User: The target is the BACK domain of human Kelch-like protein 8: CLAVRAFAESHNRIDLMDMADQYACDHFTEVVECEDFVSVSPQHLHKLLSSSDLNIENEKQVYNAAIKWLLANPQHHSKWLDETLAQVRLPLLPVDFLMGVV

The starting design is a 68-residue minibinder: KKRKPDDSRHIYALVAAARWHLERLLRIQARLDTGEMRLKVDVARIMFRRLQEHAVEAARARAAAGLN

Here is the predicted structure of the unmutated complex.
């Protein structure tokens, strides 16, 4: 799902990077389930999660994606944990979700 | 469906929920402290702090709008 973006970035194909980024926004829930999602760089993750174009129904989907990425990447916790969570629009999270009903 | 813009309609309820969530995780961590639990606690601490910051910002914005 996301390997094309990494390839485009390494070859300075900005047009392909933009298309891949838009695809990930349009199909966010599918992209999060792809095995290569957890391998994205912190910078790419933050660009994706910051987008107002994400095709989601509820902000908890962004939270869950962030947690999945963090769980897979312990090496990023010391530097990127706070900034990754900054990309989640916390005031939009359901109150019952925070209470642990989920 | 488009991602919703940020808002603060329920910010004080969210602050209370985030506090409760953190306290619950700390009790669990006292019994079982794993790397995954440590991450969950760290995330909960950040959520509580950031929601408190949002609540302060919302209160300042309301005061600025209402003091005129």
């Amino acid at each position: 799902c996301l390997a094309v973006r990494a390839f485009a970035e390494s070859h300075n194909r900005i047009d392909l990077m933009d298309m891949a980024d838009q695809y990930a926004c349009d199909h966010f829930t599918e992209v999060v389930e792809c095995e290569d999602f957890v391998s994205v760089s912190p910078q790419h993750l933050h660009k994706l999660l910051s987008s107002s174009d994400l095709n989601i129904e509820n902000e908890k989907q962004v939270y869950n994606a962030a947690i999945k990425w963090l769980l897979a990447n312990p090496q990023h916790h010391s530097k990127w944990l706070d900034e990754t969570l900054a990309q989640v629009r916390l005031p939009l999270l359901p109150v019952d979700f925070l209470m642990g009903v989920v | 469906k488009k991602r919703k813009p940020d808002d603060s309609r329920h910010i004080y309820a969210l602050v209370a929920a985030a506090r409760w969530h953190l306290e619950r995780l700390l009790r669990i961590q006292a019994r079982l402290d794993t790397g995954e639990m440590r991450l969950k606690v760290d995330v909960a601490r950040i959520m509580f702090r950031r929601l408190q910051e949002h609540a302060v910002e919302a209160a300042r914005a309301r005061a600025a709008a209402g003091l005129n």

Where do they meet?

Expert: The binder's N-terminal loop runs along target residues 49 to 59 and R89. Its first helix lies against target P91, V95, L98 and M99, while its second covers a hydrophobic surface including I67, L81 and L90 and forms salt bridges with target D82. Every structure and outcome here is computed rather than measured. Each variant is compared with the baseline, the best design so far.

User: What does H to N at position 21 do?

Expert: It scores above the start and becomes the baseline. On the first helix, histidine grazes target L98, while asparagine also brushes M99 and V102. Such faint contacts don't clearly explain the gain.

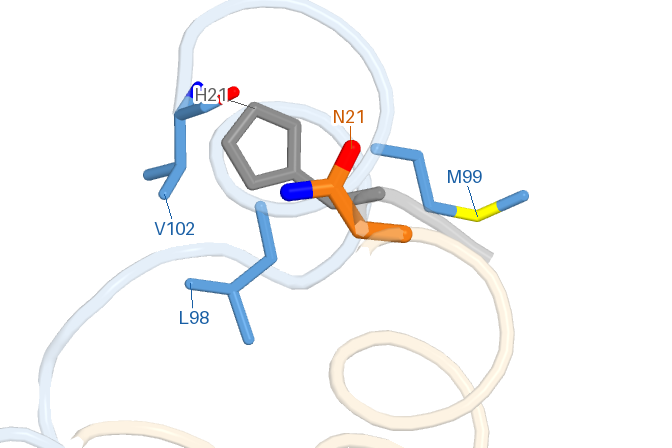
H to N at position 21 near target L98, M99 and V102, with the old side chain gray, the new orange and the target blue. The close-ups each come from a single predicted structure, whose polar contacts are dashed; the text goes by what most predictions agree on, which may be fewer bonds.

User: And R to W at position 3?

Expert: That scores far below the baseline. This loop arginine hydrogen-bonds to the target backbone at L49, S51 and Q87 and forms a salt bridge with E59. Tryptophan loses that network and rests on target P91 and L92, suggesting that bulk cannot replace a charged hydrogen-bond donor.

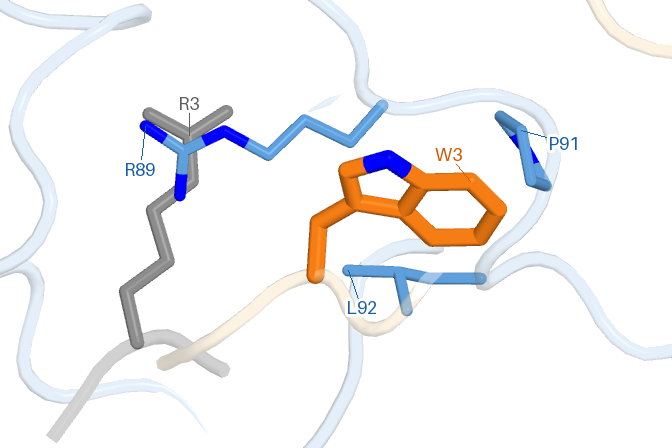
R to W at position 3, with target R89, P91 and L92.

User: What about R to L at position 3 with L to S at position 51?

Expert: The pair lands far below the baseline. Leucine finds no stable contact, and on the second helix, serine gives up most of the packing against target L90 and P91. Either loss could contribute.

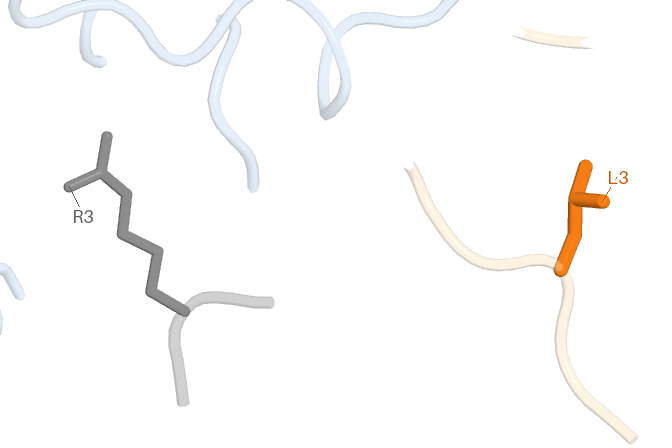
R to L at position 3, with the old binder overlaid on the new pose.

User: K to Q at position 1?

Expert: It scores level with the baseline. The terminal residue trades a salt bridge with target E57 for backbone hydrogen bonds to N55 and I56, apparently an even exchange.

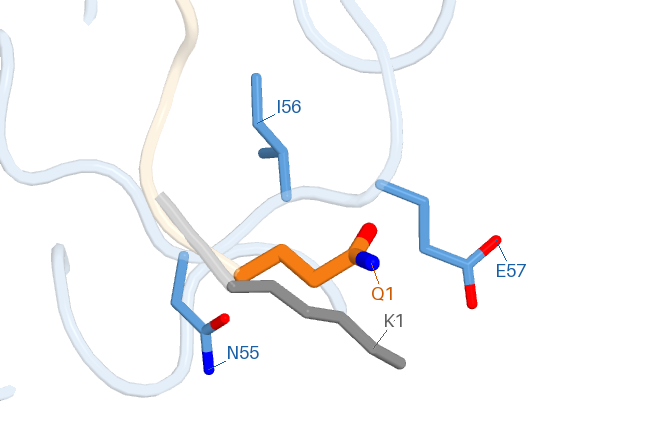
K to Q at position 1, with target N55, I56 and E57.

User: How does D to I at position 7 fare?

Expert: The score hardly moves. Both loop side chains only skim target P91 and L92, so the added hydrophobic surface probably goes unused.

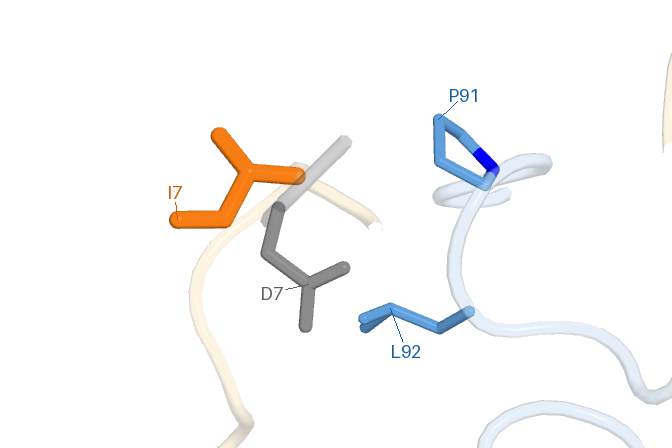
D to I at position 7, with target P91 and L92.

User: And K to N at position 1?

Expert: This scores above the baseline and is kept. Like glutamine, asparagine replaces the salt bridge with backbone bonds to target N55 and I56, but it also packs against E57. Its shorter side chain may fit more snugly.

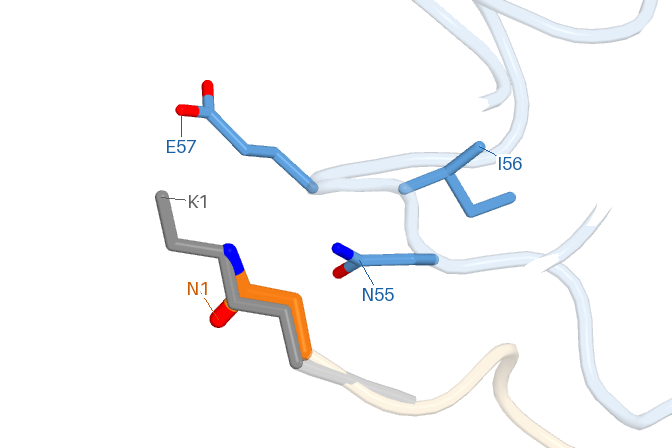
K to N at position 1, with target N55, I56 and E57.

User: What happens with K to P at position 4?

Expert: It scores below the baseline. The backbone hydrogen bond to target R89 disappears, leaving a glancing contact with L92. Binder R3 also loses two hydrogen bonds, so proline's rigidity may displace the loop in this variant.

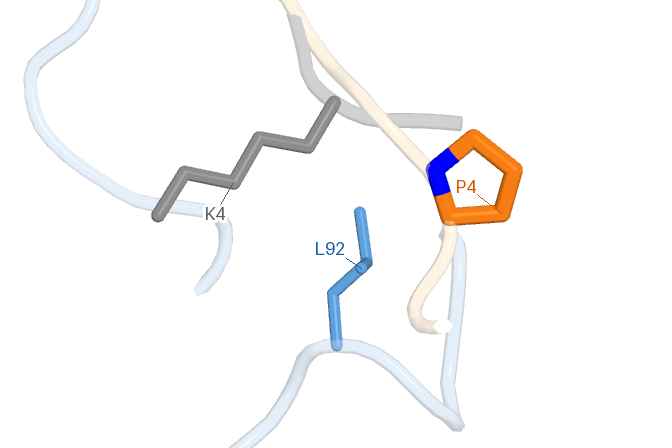
K to P at position 4, with target L92.

User: K to F at position 2?

Expert: The variant falls far below the baseline. Lysine only brushes target L54 and I56, whereas phenylalanine lies against I56 through E59. Binder N1 and R3 each lose a backbone bond and form others, suggesting that the ring pulls the loop out of register.

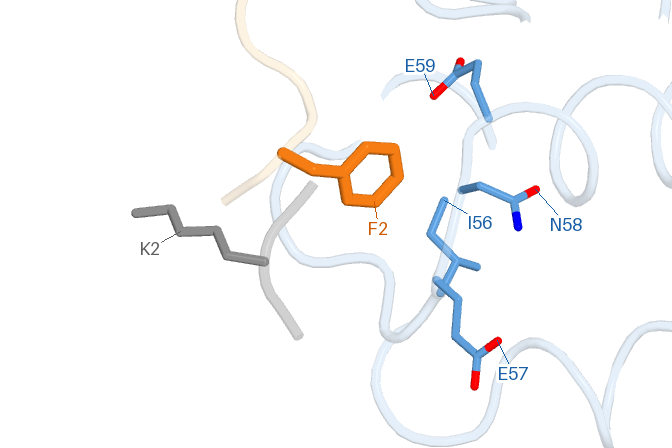
K to F at position 2, with target I56 through E59.

User: What about D to I at position 6 with L to Q at position 14?

Expert: Together they score above the baseline, and both carry forward. Isoleucine keeps aspartate's contacts with target R89 and P91. On the first helix, glutamine gives up leucine's packing against target V95 but hydrogen-bonds to the backbone of P91 and L93. Those bonds plausibly help, though neither mutation is tested alone.

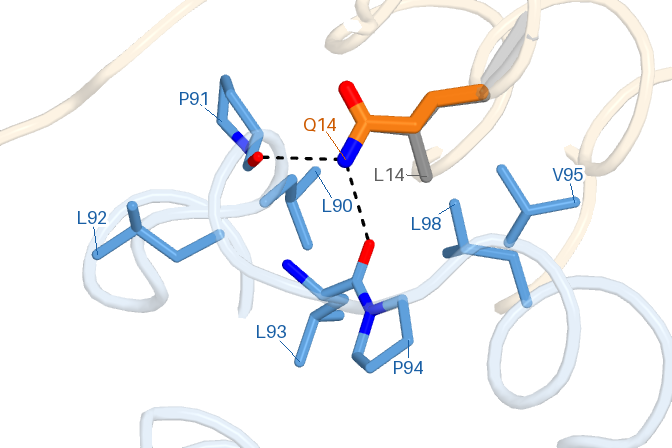
L to Q at position 14, with target P91, L93, V95 and L98.

User: And Q to P at position 14?

Expert: That scores far below the baseline. Proline still touches target P91, but loses both hydrogen bonds and the L98 contact. It may also distort the helix.

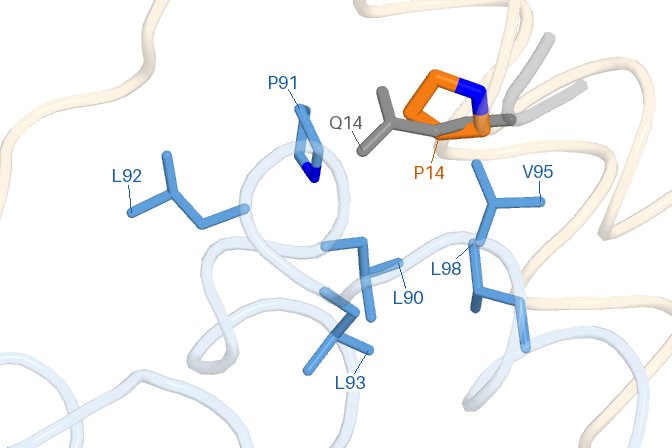
Q to P at position 14, with target P91, L93 and L98.

User: K to P at position 4 with I to D at position 6?

Expert: This combination also ends up far below the baseline. Proline keeps the backbone bond to target R89 here, but binder positions 6, 11 and 51 all lose their packing against target P91. That may be the cost, though the blame cannot be divided between the mutations.

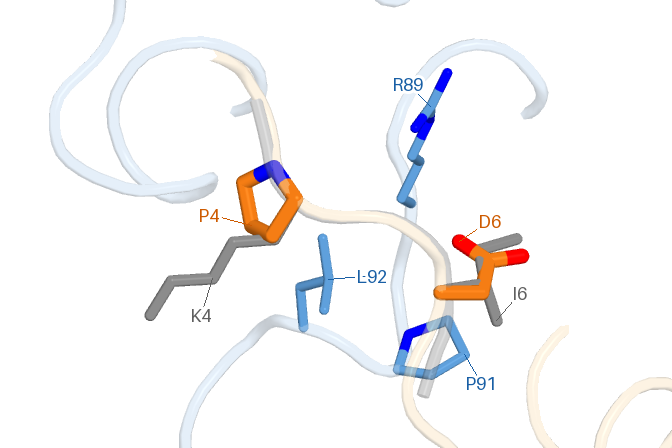
K to P at position 4 and I to D at position 6, with target R89, P91 and L92.

User: How about S to T at position 8 with L to F at position 39?

Expert: They score slightly above the baseline and are both kept. In the loop, threonine settles against target P91, which serine only grazes. On the second helix, phenylalanine retains target L71 and H77, loses L81 and adds I67 and L70. Extra nonpolar contact at either position could explain the small gain.

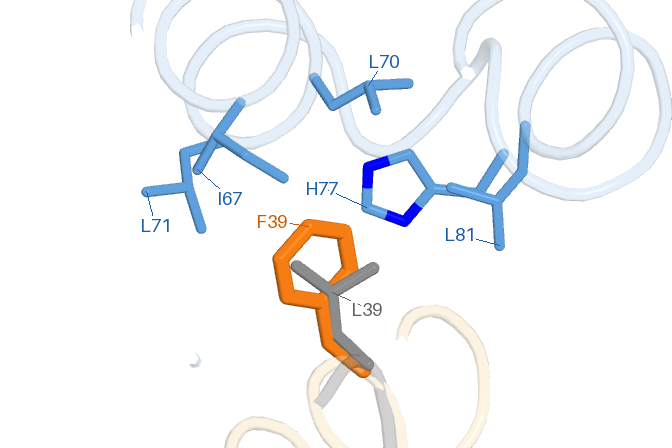
L to F at position 39, with target I67, L70, L71, H77 and L81.

User: Q to H at position 14 with R to H at position 50?

Expert: The result is about even with the baseline. Binder H14 preserves the hydrogen bonds to target P91 and L93, while binder H50 replaces the salt bridge to target D82 with a hydrogen bond. Each seems an adequate polar substitute.

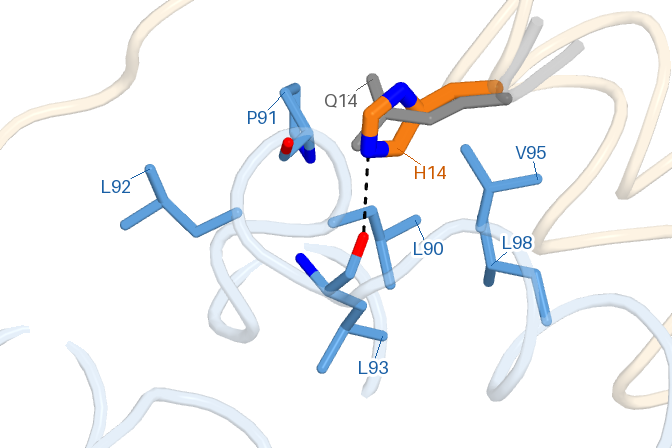
Q to H at position 14, with target P91, L93, V95 and L98.

User: And D to M at position 42 with L to Y at position 51?

Expert: These score about the same as the baseline. On the second helix, methionine makes fuller contact with target L81 than aspartate does. Tyrosine gains a hydrogen bond to the target's L90 backbone but leaves P91, so the changes may cancel.

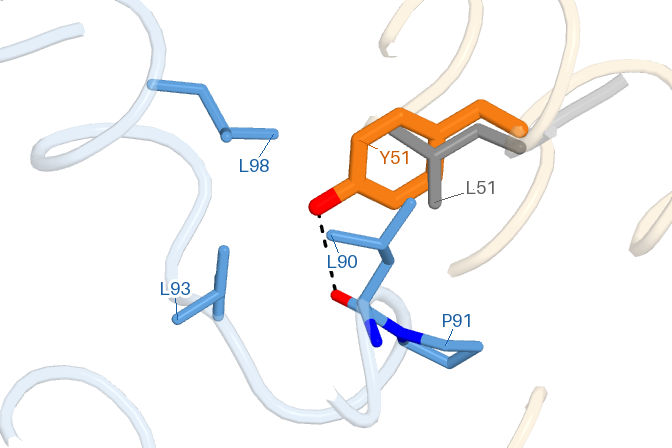
L to Y at position 51, with target L90, P91 and L98.

User: K to P at position 4 with K to Q at position 40?

Expert: The score is essentially unchanged. Proline retains the backbone bond to target R89 and adds packing against L92, while either residue at binder position 40 touches target V102. Proline's effect therefore seems to depend on the surrounding sequence.

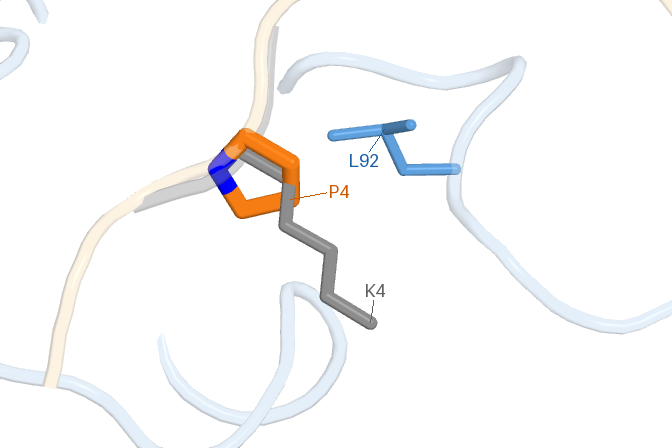
K to P at position 4, with target L92.

User: What about D to W at position 7 with K to I at position 40?

Expert: This roughly ties the baseline. Tryptophan turns a light touch on target L92 into packing, and isoleucine keeps the V102 contact. Binder T8 comes away from target P91, perhaps offsetting any benefit.

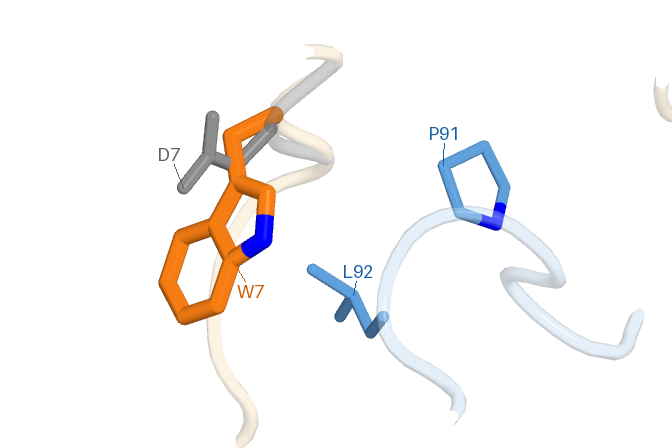
D to W at position 7, with target P91 and L92.

User: R to D at position 3 with W to I at position 20?

Expert: The score drops far below the baseline. Isoleucine preserves the first helix's contact with target M99, but aspartate loses arginine's network and only grazes target S52 and R89. Position 3 is the likelier cause, since a short acid is a poor partner for target E59 and backbone carbonyls.

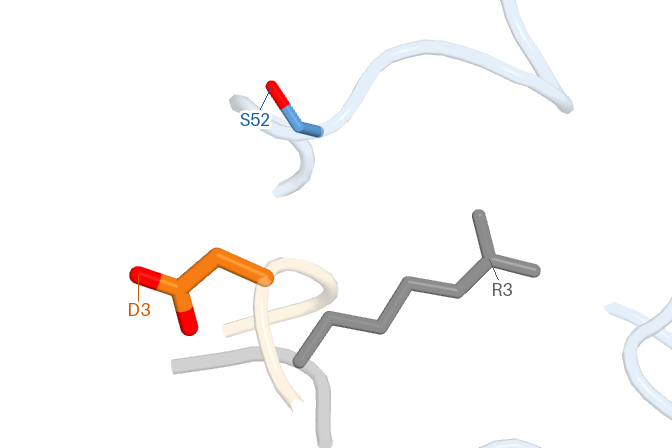
R to D at position 3, with target S52.

User: L to F at position 22?

Expert: It scores on a par with the baseline, probably because neither side chain at this first-helix position holds a lasting contact with the target.

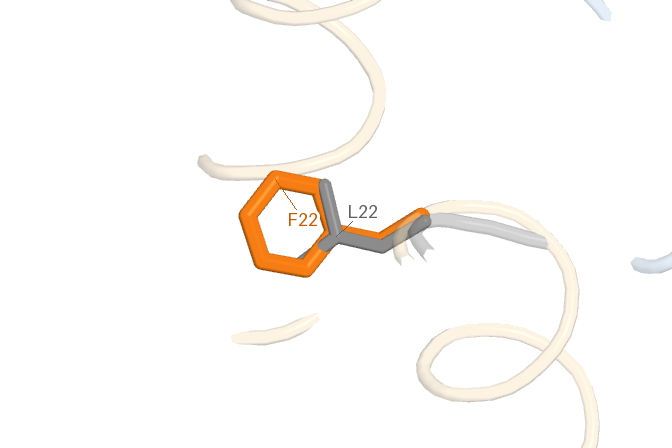
L to F at position 22, with no target residue close enough to draw.

User: And F to S at position 39 with H to Q at position 54?

Expert: That variant scores below the baseline. Glutamine keeps histidine's contact with target P91, but serine loses I67, L70 and L71 and scarcely reaches H77. Uncovering this hydrophobic patch is the likely cost, though the pair doesn't isolate it.

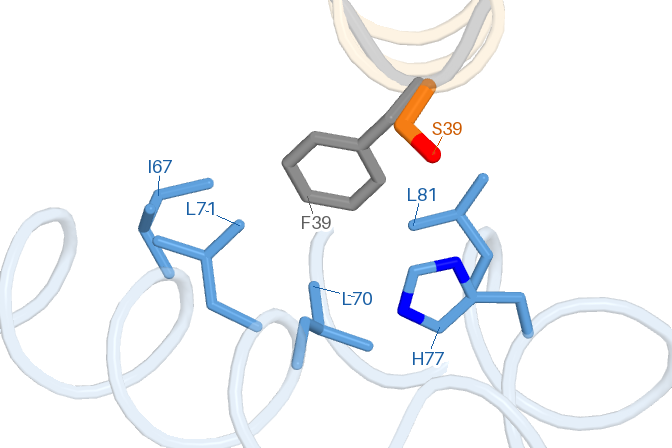
F to S at position 39, with target I67, L70, L71 and H77.

User: Which design is best overall?

Expert: The one carrying N1, I6, T8, Q14, N21 and F39 scores far above the start and has a confidently predicted interface: NKRKPIDTRHIYAQVAAARWNLERLLRIQARLDTGEMRFKVDVARIMFRRLQEHAVEAARARAAAGLN

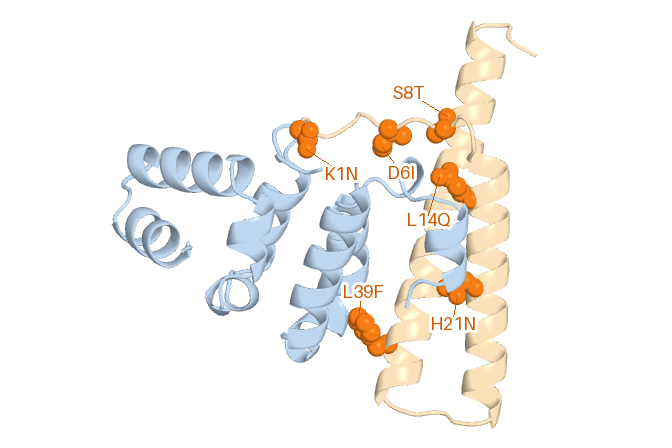
The final complex, with the target pale blue, the binder pale orange and the mutated side chains as orange spheres.

User: What does this target want from a binder?

Expert: The predictions favor arginine at binder position 3, linking target E59 and several backbone carbonyls, and asparagine at position 1. They favor surrounding target P91 with binder I6, I11 and L51, plus a hydrogen-bond donor, glutamine or histidine, at position 14. On the second helix, the preferred pattern is a large hydrophobic residue at 39, nonpolar side chains at 43, 46 and 47, and polar partners for target D82 at 49 and 50, although 43, 46, 47 and 49 are never varied.

They argue against replacing binder R3, placing phenylalanine at 2 or proline at 14, and probably shrinking 39. Proline at 4 is risky, and added bulk at 7 or 22 brings no evident gain in predicted binding.